Client: The target is Ring finger protein 212B from Syngnathidae: MEWFHCNKCFLRTGSKFAVSSCGHICCEACIKPQCVICGTSCSYLPITDKMKIQERVFFMDPMKLFQSRLEHITQSQIADFQRTQMQRATAYFKHKSVELEKRLKEVTQQSYQIAELKRENADLKSRNMELKQEMAELKKPLSQRRGSPGQFQTNSVQRISLPVAVASP

The starting minibinder is: SEAERIMRQVERVKGELKRALRRAMRRGEDPVENPEVQRLMQRYVDLIMAIPGLSHFEKHNMLLAFQ

Computed backbone of the complex, before any changes:
Amino acid sequence: MEWFHCNKCFLRTGSKFAVSSCGHICCEACIKPQCVICGTSCSYLPITDKMKIQERVFFMDPMKLFQSRLEHITQSQIADFQRTQMQRATAYFKHKSVELEKRLKEVTQQSYQIAELKRENADLKSRNMELKQEMAELKKPLSQRRGSPGQFQTNSVQRISLPVAVASP
Amino acid sequence: SEAERIMRQVERVKGELKRALRRAMRRGEDPVENPEVQRLMQRYVDLIMAIPGLSHFEKHNMLLAFQ
Repeated sequence: MEWFHCNKCFLRTGSKFAVSSCGHICCEACIKPQCVICGTSCSYLPITDKMKIQERVFFMDPMKLFQSRLEHITQSQIADFQRTQMQRATAYFKHKSVELEKRLKEVTQQSYQIAELKRENADLKSRNMELKQEMAELKKPLSQRRGSPGQFQTNSVQRISLPVAVASP
Repeated sequence: SEAERIMRQVERVKGELKRALRRAMRRGEDPVENPEVQRLMQRYVDLIMAIPGLSHFEKHNMLLAFQ
């Protein structure tokens, strides 16, 4: 027994059925060139298992149709939820990537500053060593100094400023 | 009228069905297989098929237009 019936005589079994272009279902006995329900001139499409799927949906079991509709809706809602969650995760990690890039630049700049300070420190240590050697040389007796006034002969350029006399401060 | 009474029941059941679907999805269940959802689905279909004065196309379109 079909869930539908002839719209004129209400027959449910014992006949082949067709749907009119005006939207009425008729059994074989009620098919006329003019629809027996509304009088409109119409054509008919047989209701069979060989109908196109788009047409057959209107003659499917109503509960099966509705279940298929609900399955589609719930799958679509689940897909939308998952897409939103993935979009939120993507936005978070893009933001985190930008933060990390910024921090990497900061650390890289600090690394260059450390290298510069290490060079400066090495230069200062070298200069400190040179100054210590200069101080040690100046504390030597005049005759022991390399390039001392005694080594330059009595050049007139060197006043006999008597470095020995002032060495005691 | 009878159509008006049935339509009021359709709207009540529609609301109950939407709430049952949301509850089932929150619990992580397959919402269409939930027994309460199945009962409400059957009730909704029965009410729509019972509306006097609607063609089968109109009744099917109402089912497809859910949500």

Consultant: Every structure and binding outcome here comes from computed models of the complex, with nothing measured.

Client: Say we put valine in place of Leu21 and tyrosine in place of Phe66 in the binder. Predicted gain, loss, or no real change?

Consultant: A predicted gain, making this the incumbent. In the first helix, Val21 rests on target Leu70, which leucine only grazed. In the terminal loop, Tyr66 keeps the old contacts with target Phe66, Leu70 and Ile73, and the backbone hydrogen bond to Arg69. Either mutation could be responsible.

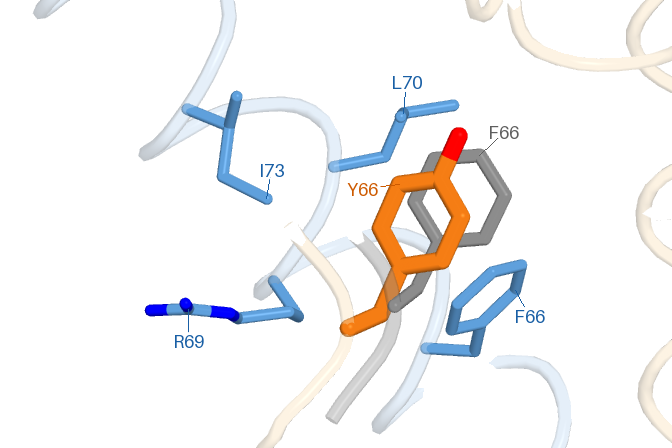
Tyrosine in place of Phe66, with the old side chain gray, the new one orange, and target Phe66, Arg69, Leu70 and Ile73 blue. Dashes in these pictures mark polar contacts in a single prediction; some don't hold up in repeat predictions, and the text doesn't count them.

Client: What would you expect from phenylalanine in place of the incumbent's Met41?

Consultant: Expect much weaker binding, with no reliable placement on the target. Met41, in the second helix, lies against target Met63, Phe66, Gln67 and Leu70. A flexible chain probably fits there where a rigid ring cannot.

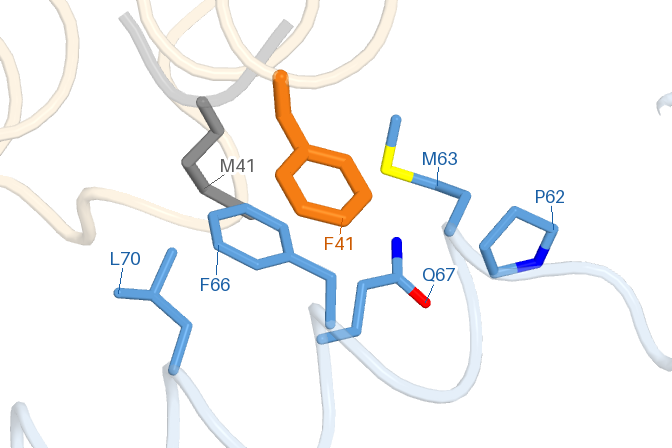
Phenylalanine in place of Met41, near target Met63, Phe66, Gln67 and Leu70.

Client: True or false: tyrosine in place of Pro31 boosts predicted affinity.

Consultant: False; it stays about level, so the incumbent remains. This loop residue keeps target Thr74 and adds Leu70. However, binder Val21 loses Leu70, Phe57 loses target Val19 and Tyr66 loses target Ile73, perhaps cancelling any benefit.

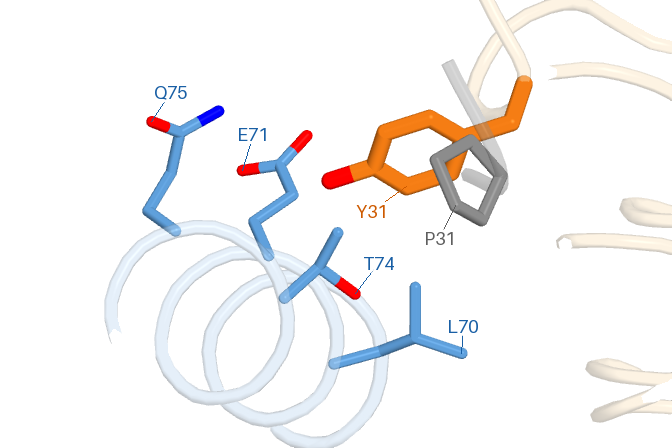
Tyrosine in place of Pro31, near target Leu70 and Thr74.

Client: Say we install glutamate in place of His60 and tyrosine in place of Asn61. Gain or loss?

Consultant: A large predicted loss, with no convincing complex. Both third-helix residues touched target Phe58, and His60 also met Leu65 and hydrogen-bonded to the backbone of target Phe58 and Met60. A negative charge may suit this oily patch poorly, though the tyrosine could also interfere.

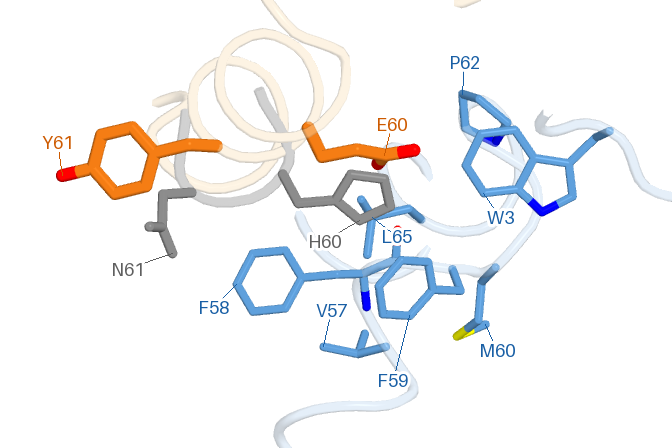
Glutamate in place of His60 and tyrosine in place of Asn61, near target Phe58, Met60 and Leu65.

Client: What would you expect from glutamine in place of Leu17 and leucine in place of Val32?

Consultant: Expect far weaker binding, with the docking uncertain. Leu17, in the first helix, covered target Phe66, while loop residue Val32 met target Gln67, Leu70 and Glu71. Added polarity at the former or bulk at the latter could spoil the fit.

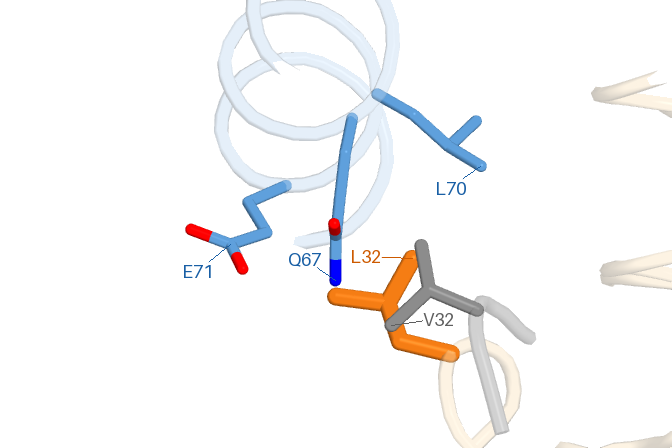
Leucine in place of Val32, near target Gln67, Leu70 and Glu71.

Client: True or false: tryptophan in place of Phe57 and alanine in place of Tyr66 raise predicted affinity.

Consultant: False; it falls sharply, and no dependable arrangement emerges. Phe57, in the third helix, nestled against target Val19, Gly23, Phe58 and Phe59. Tryptophan may crowd that site, while alanine removes the ring covering target Phe66, Leu70 and Ile73.

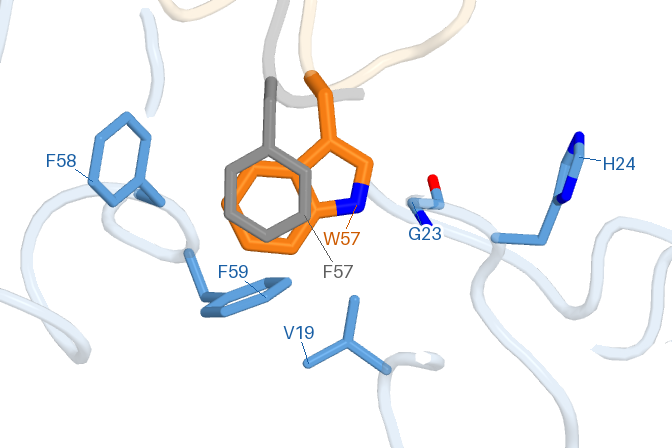
Tryptophan in place of Phe57, near target Val19, Gly23, Phe58 and Phe59.

Client: Say we use aspartate in place of Phe57 and histidine in place of Tyr66. Which way does binding go?

Consultant: Steeply down in the prediction, with no trustworthy docking. Aspartate brings charge to a nonpolar site, and histidine offers a smaller, more polar ring to target Leu70 and Ile73. Either might be costly.

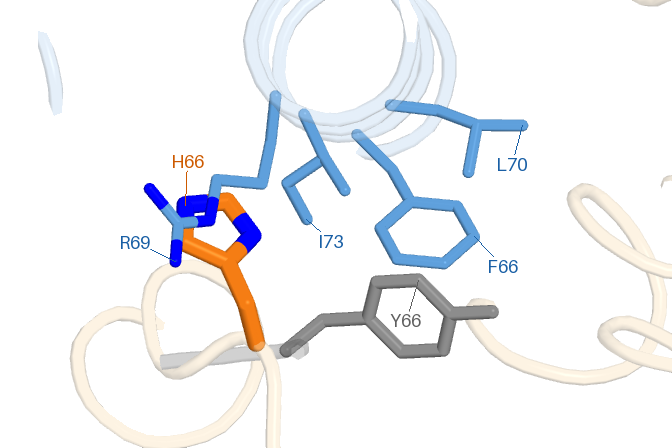
Histidine in place of Tyr66, overlaid on the earlier design's pose beside target Phe66, Arg69, Leu70 and Ile73.

Client: What would you expect from arginine in place of His60 and proline in place of Leu63?

Consultant: Expect much weaker binding, without a settled position on the target. Leu63 lay against target Pro62 and Phe66, and proline tends to disrupt helices like the one it joins here. Arginine also brings charge beside target Phe58 and Leu65, so the cause is unresolved.

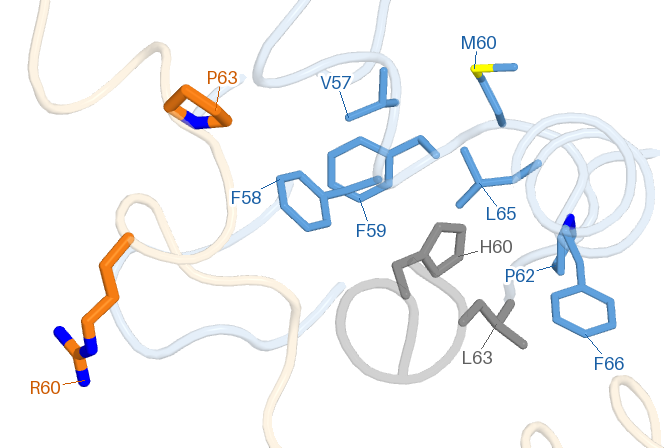
Arginine in place of His60 and proline in place of Leu63, overlaid on the earlier pose near target Phe58, Pro62, Leu65 and Phe66.

Client: True or false: alanine in place of Leu63 and phenylalanine in place of Tyr66 improve predicted affinity.

Consultant: False; it drops heavily, and the complex becomes uncertain. Phenylalanine made the same contacts as tyrosine in the starting binder, so I suspect the alanine, which is probably too short to cover target Pro62 and Phe66.

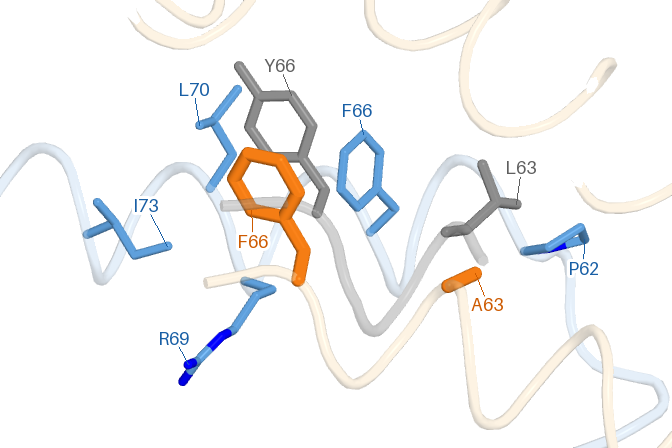
Phenylalanine in place of Tyr66 and alanine in place of Leu63, near target Pro62, Phe66, Leu70 and Ile73.

Client: Say we introduce isoleucine in place of Val37 and arginine in place of Tyr66. Gain or loss?

Consultant: A large predicted loss, with no credible placement. Val37, in the second helix, only brushed target Leu70. Arginine seems the likelier problem, replacing a well-packed ring with a positive charge near target Arg69.

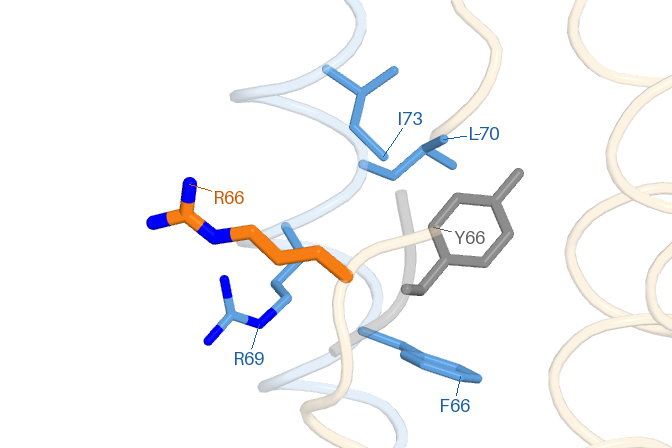
Arginine in place of Tyr66, near target Phe66, Arg69, Leu70 and Ile73.

Client: What would you expect from leucine in place of Pro31 and phenylalanine in place of His56?

Consultant: Expect weaker binding. Leu31 trades target Thr74 for Leu70, and binder Val32 loses target Gln67 and Glu71. In the third helix, Phe56 keeps target Ile25 and Phe59 and adds Trp3, but cannot make histidine's hydrogen bond to the target Phe58 backbone. Either loss may matter.

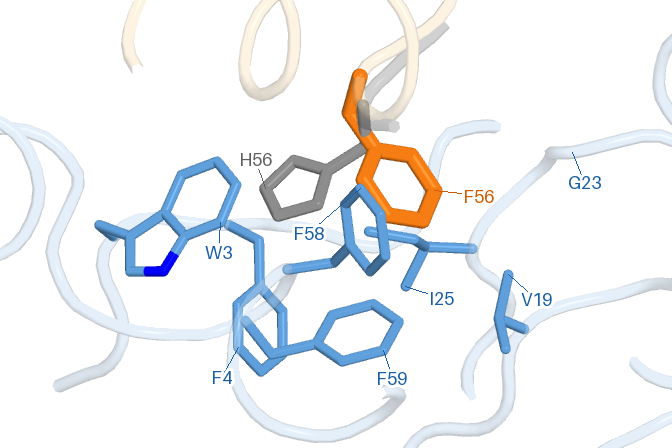
Phenylalanine in place of His56, near target Trp3, Ile25, Phe58 and Phe59.

Client: True or false: tyrosine in place of His60 boosts predicted affinity.

Consultant: True; it rises greatly, and this becomes the incumbent. Tyr60 keeps target Phe58 and Leu65 and adds Val57 and Pro62. It retains the hydrogen bond to the target Met60 backbone, though not that to Phe58. Binder Phe57 also reaches target Ile25, and binder Leu64 reaches Phe58. The larger ring probably fills this hydrophobic patch better.

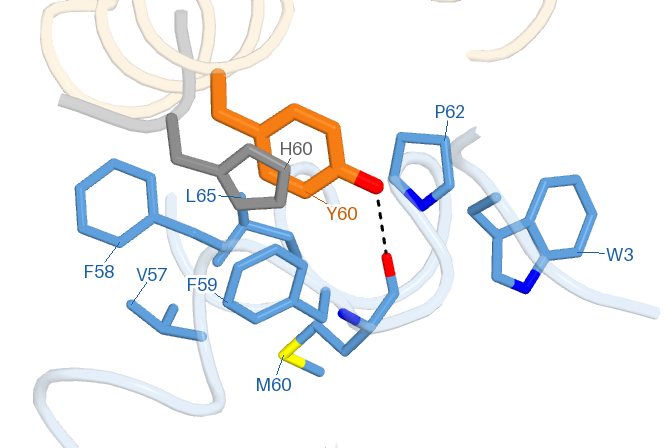
Tyrosine in place of His60, near target Val57, Phe58, Met60, Pro62 and Leu65.

Client: Say we give this incumbent isoleucine in place of His56 and phenylalanine in place of Tyr66. Gain or loss?

Consultant: A large predicted loss. Phenylalanine preserves tyrosine's contacts, but Ile56 abandons target Phe4, Ile25 and the Phe58 hydrogen bond for Trp3 and Gly23, bonding backbone to backbone with the glycine. Binder Phe57 loses target Ile25 and Phe59. This rearrangement around position 56 looks the likelier cause.

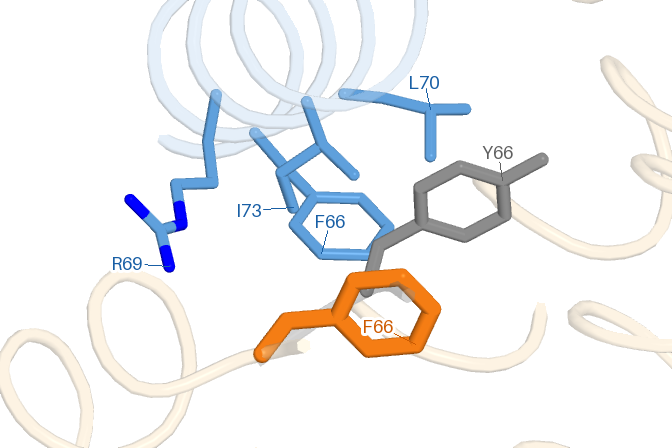
Phenylalanine in place of Tyr66, near target Phe66, Arg69, Leu70 and Ile73.

Client: What would you expect from asparagine in place of Gln38 and glutamate in place of Ala65?

Consultant: Expect roughly unchanged binding, so neither is kept. Asn38, in the second helix, hydrogen-bonds to target Gln67, which glutamine only skimmed. Glu65, ending the third helix, hardly reaches target Arg69, just like alanine. Binder Asp30 nears the like-charged target Glu71, possibly offsetting the new bond.

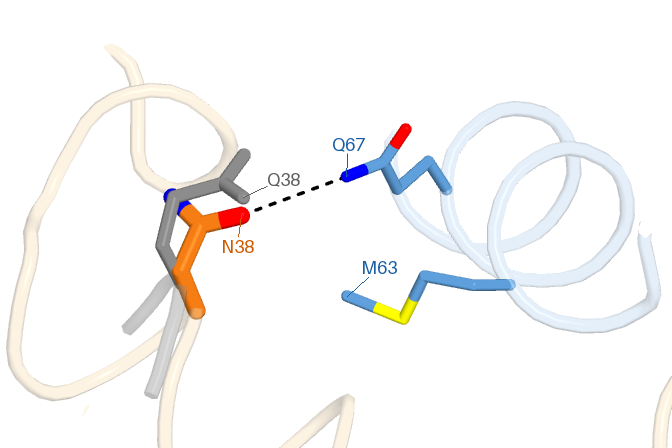
Asparagine in place of Gln38, near target Met63 and Gln67.

Client: True or false: isoleucine in place of Val37 and phenylalanine in place of Tyr66 raise predicted affinity.

Consultant: False; it stays about level, and the incumbent stands. Ile37 still only grazes target Leu70, and phenylalanine matches tyrosine's contacts. The hydroxyl thus seems dispensable, which points toward arginine, Ala63 and Ile56 as the trouble in earlier steps involving these mutations.

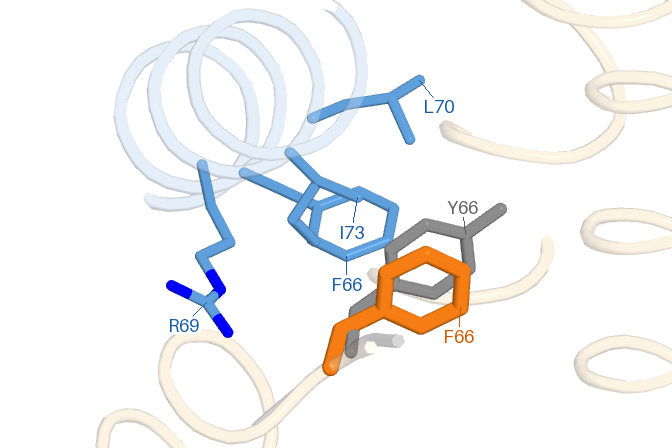
Phenylalanine in place of Tyr66, beside target Phe66, Arg69, Leu70 and Ile73.

Client: Say we put serine in place of Tyr60 and glutamine in place of Leu63. Gain or loss?

Consultant: A large predicted loss, with no well-defined complex. Together the old side chains covered target Val57, Phe58, Pro62, Leu65 and Phe66. A small polar residue and a polar amide probably cannot replace that hydrophobic surface.

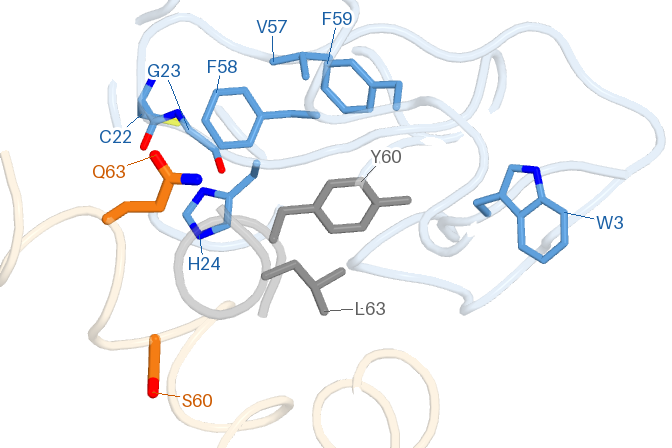
Serine in place of Tyr60 and glutamine in place of Leu63, overlaid on the earlier pose with target Trp3, Val57, Phe58 and Phe59.

Client: What would you expect from isoleucine in place of Met49 and valine in place of Leu64?

Consultant: Expect stronger binding; both enter the incumbent. Ile49, in the second helix, keeps target Pro62 and adds Trp3, which binder His56 and Leu63 now touch too. Val64, in the third, loses target Phe58 and Leu65 but keeps its backbone hydrogen bond to Arg69. Binder Tyr60 loses target Pro62 and its Met60 bond. Packing around Trp3 may outweigh these losses, though neither mutation earns separate credit.

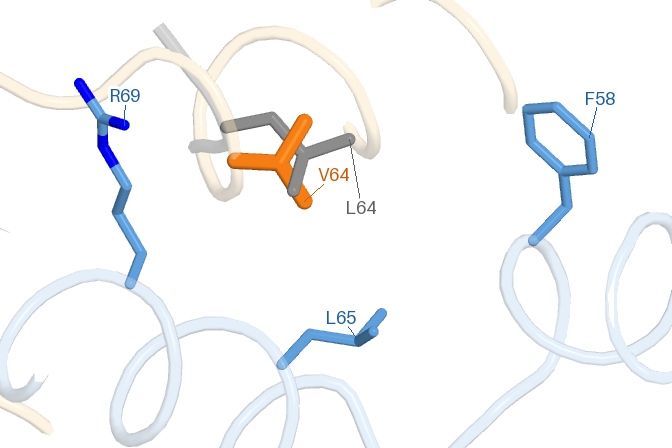
Valine in place of Leu64, near target Phe58, Leu65 and Arg69.

Client: True or false: tryptophan in place of Leu17 boosts predicted affinity.

Consultant: False; it falls sharply. Trp17 meets target Leu70 instead of Phe66, while binder Met41 loses Leu70 and Val45 loses target Met63. Despite new contacts elsewhere, the bulky ring seems to disturb the central packing.

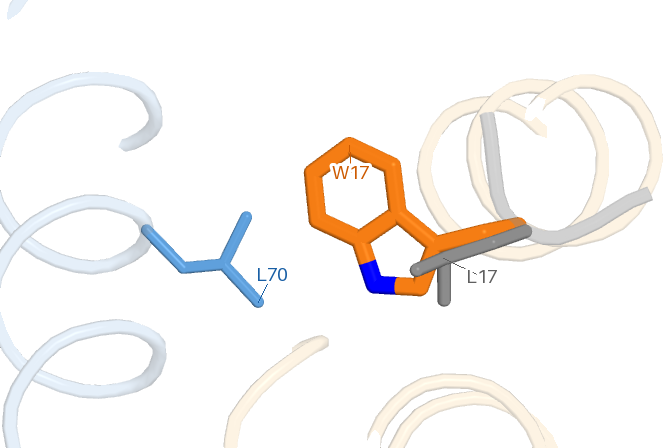
Tryptophan in place of Leu17 near target Leu70, with the old binder overlaid on the new pose.

Client: Say we use glycine in place of Ala65. Gain, loss, or no real change?

Consultant: No real predicted change, so alanine stays. Both residues only skirt target Arg69, suggesting the methyl group contributes little.

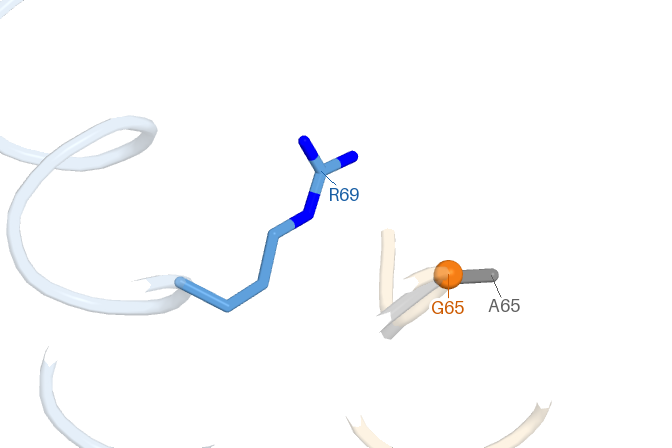
Glycine in place of Ala65, near target Arg69.

Client: Which design is best overall?

Consultant: The incumbent carrying Val21, Ile49, Tyr60, Val64 and Tyr66. Its interface is confidently modelled, and it is predicted to bind far better than the start: SEAERIMRQVERVKGELKRAVRRAMRRGEDPVENPEVQRLMQRYVDLIIAIPGLSHFEKYNMLVAYQ

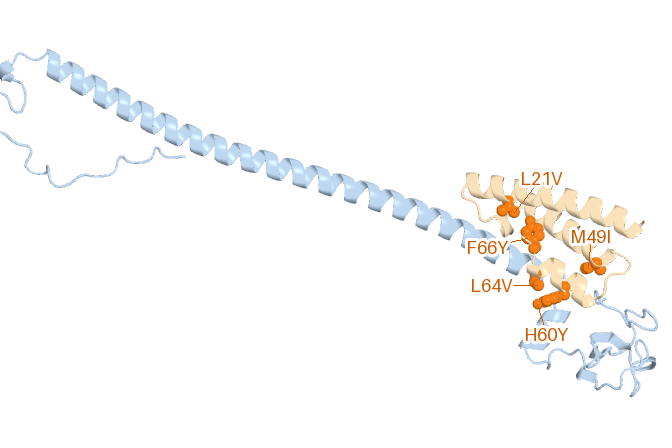
The whole final complex, with the target pale blue, the binder pale orange and side chains differing from the start as orange spheres.

Client: What does this target want from a binder?

Consultant: The predictions favor closely fitted hydrophobic side chains over the target helix bearing Pro62, Met63, Phe66 and Leu70. On the binder, that means leucine at 17 and 63, flexible methionine at 41, valine at 32 and 45, and tyrosine or phenylalanine at 66, with backbone hydrogen bonds from 64 and 66 to target Arg69.

Around target Trp3, Ile25, Phe58 and Phe59, they favor binder Ile49, a hydrogen-bonding His56, an aromatic Phe57 and Tyr60, the clearest single improvement. Binder positions 31, 37, 38 and 65 look more tolerant.

They disfavor bulky rings at binder positions 17 and 41. Less certainly, since those mutations came in pairs, they argue against charge at 57, 60 or 66, losing the hydrogen bond at 56, and small, polar or helix-breaking residues at 63.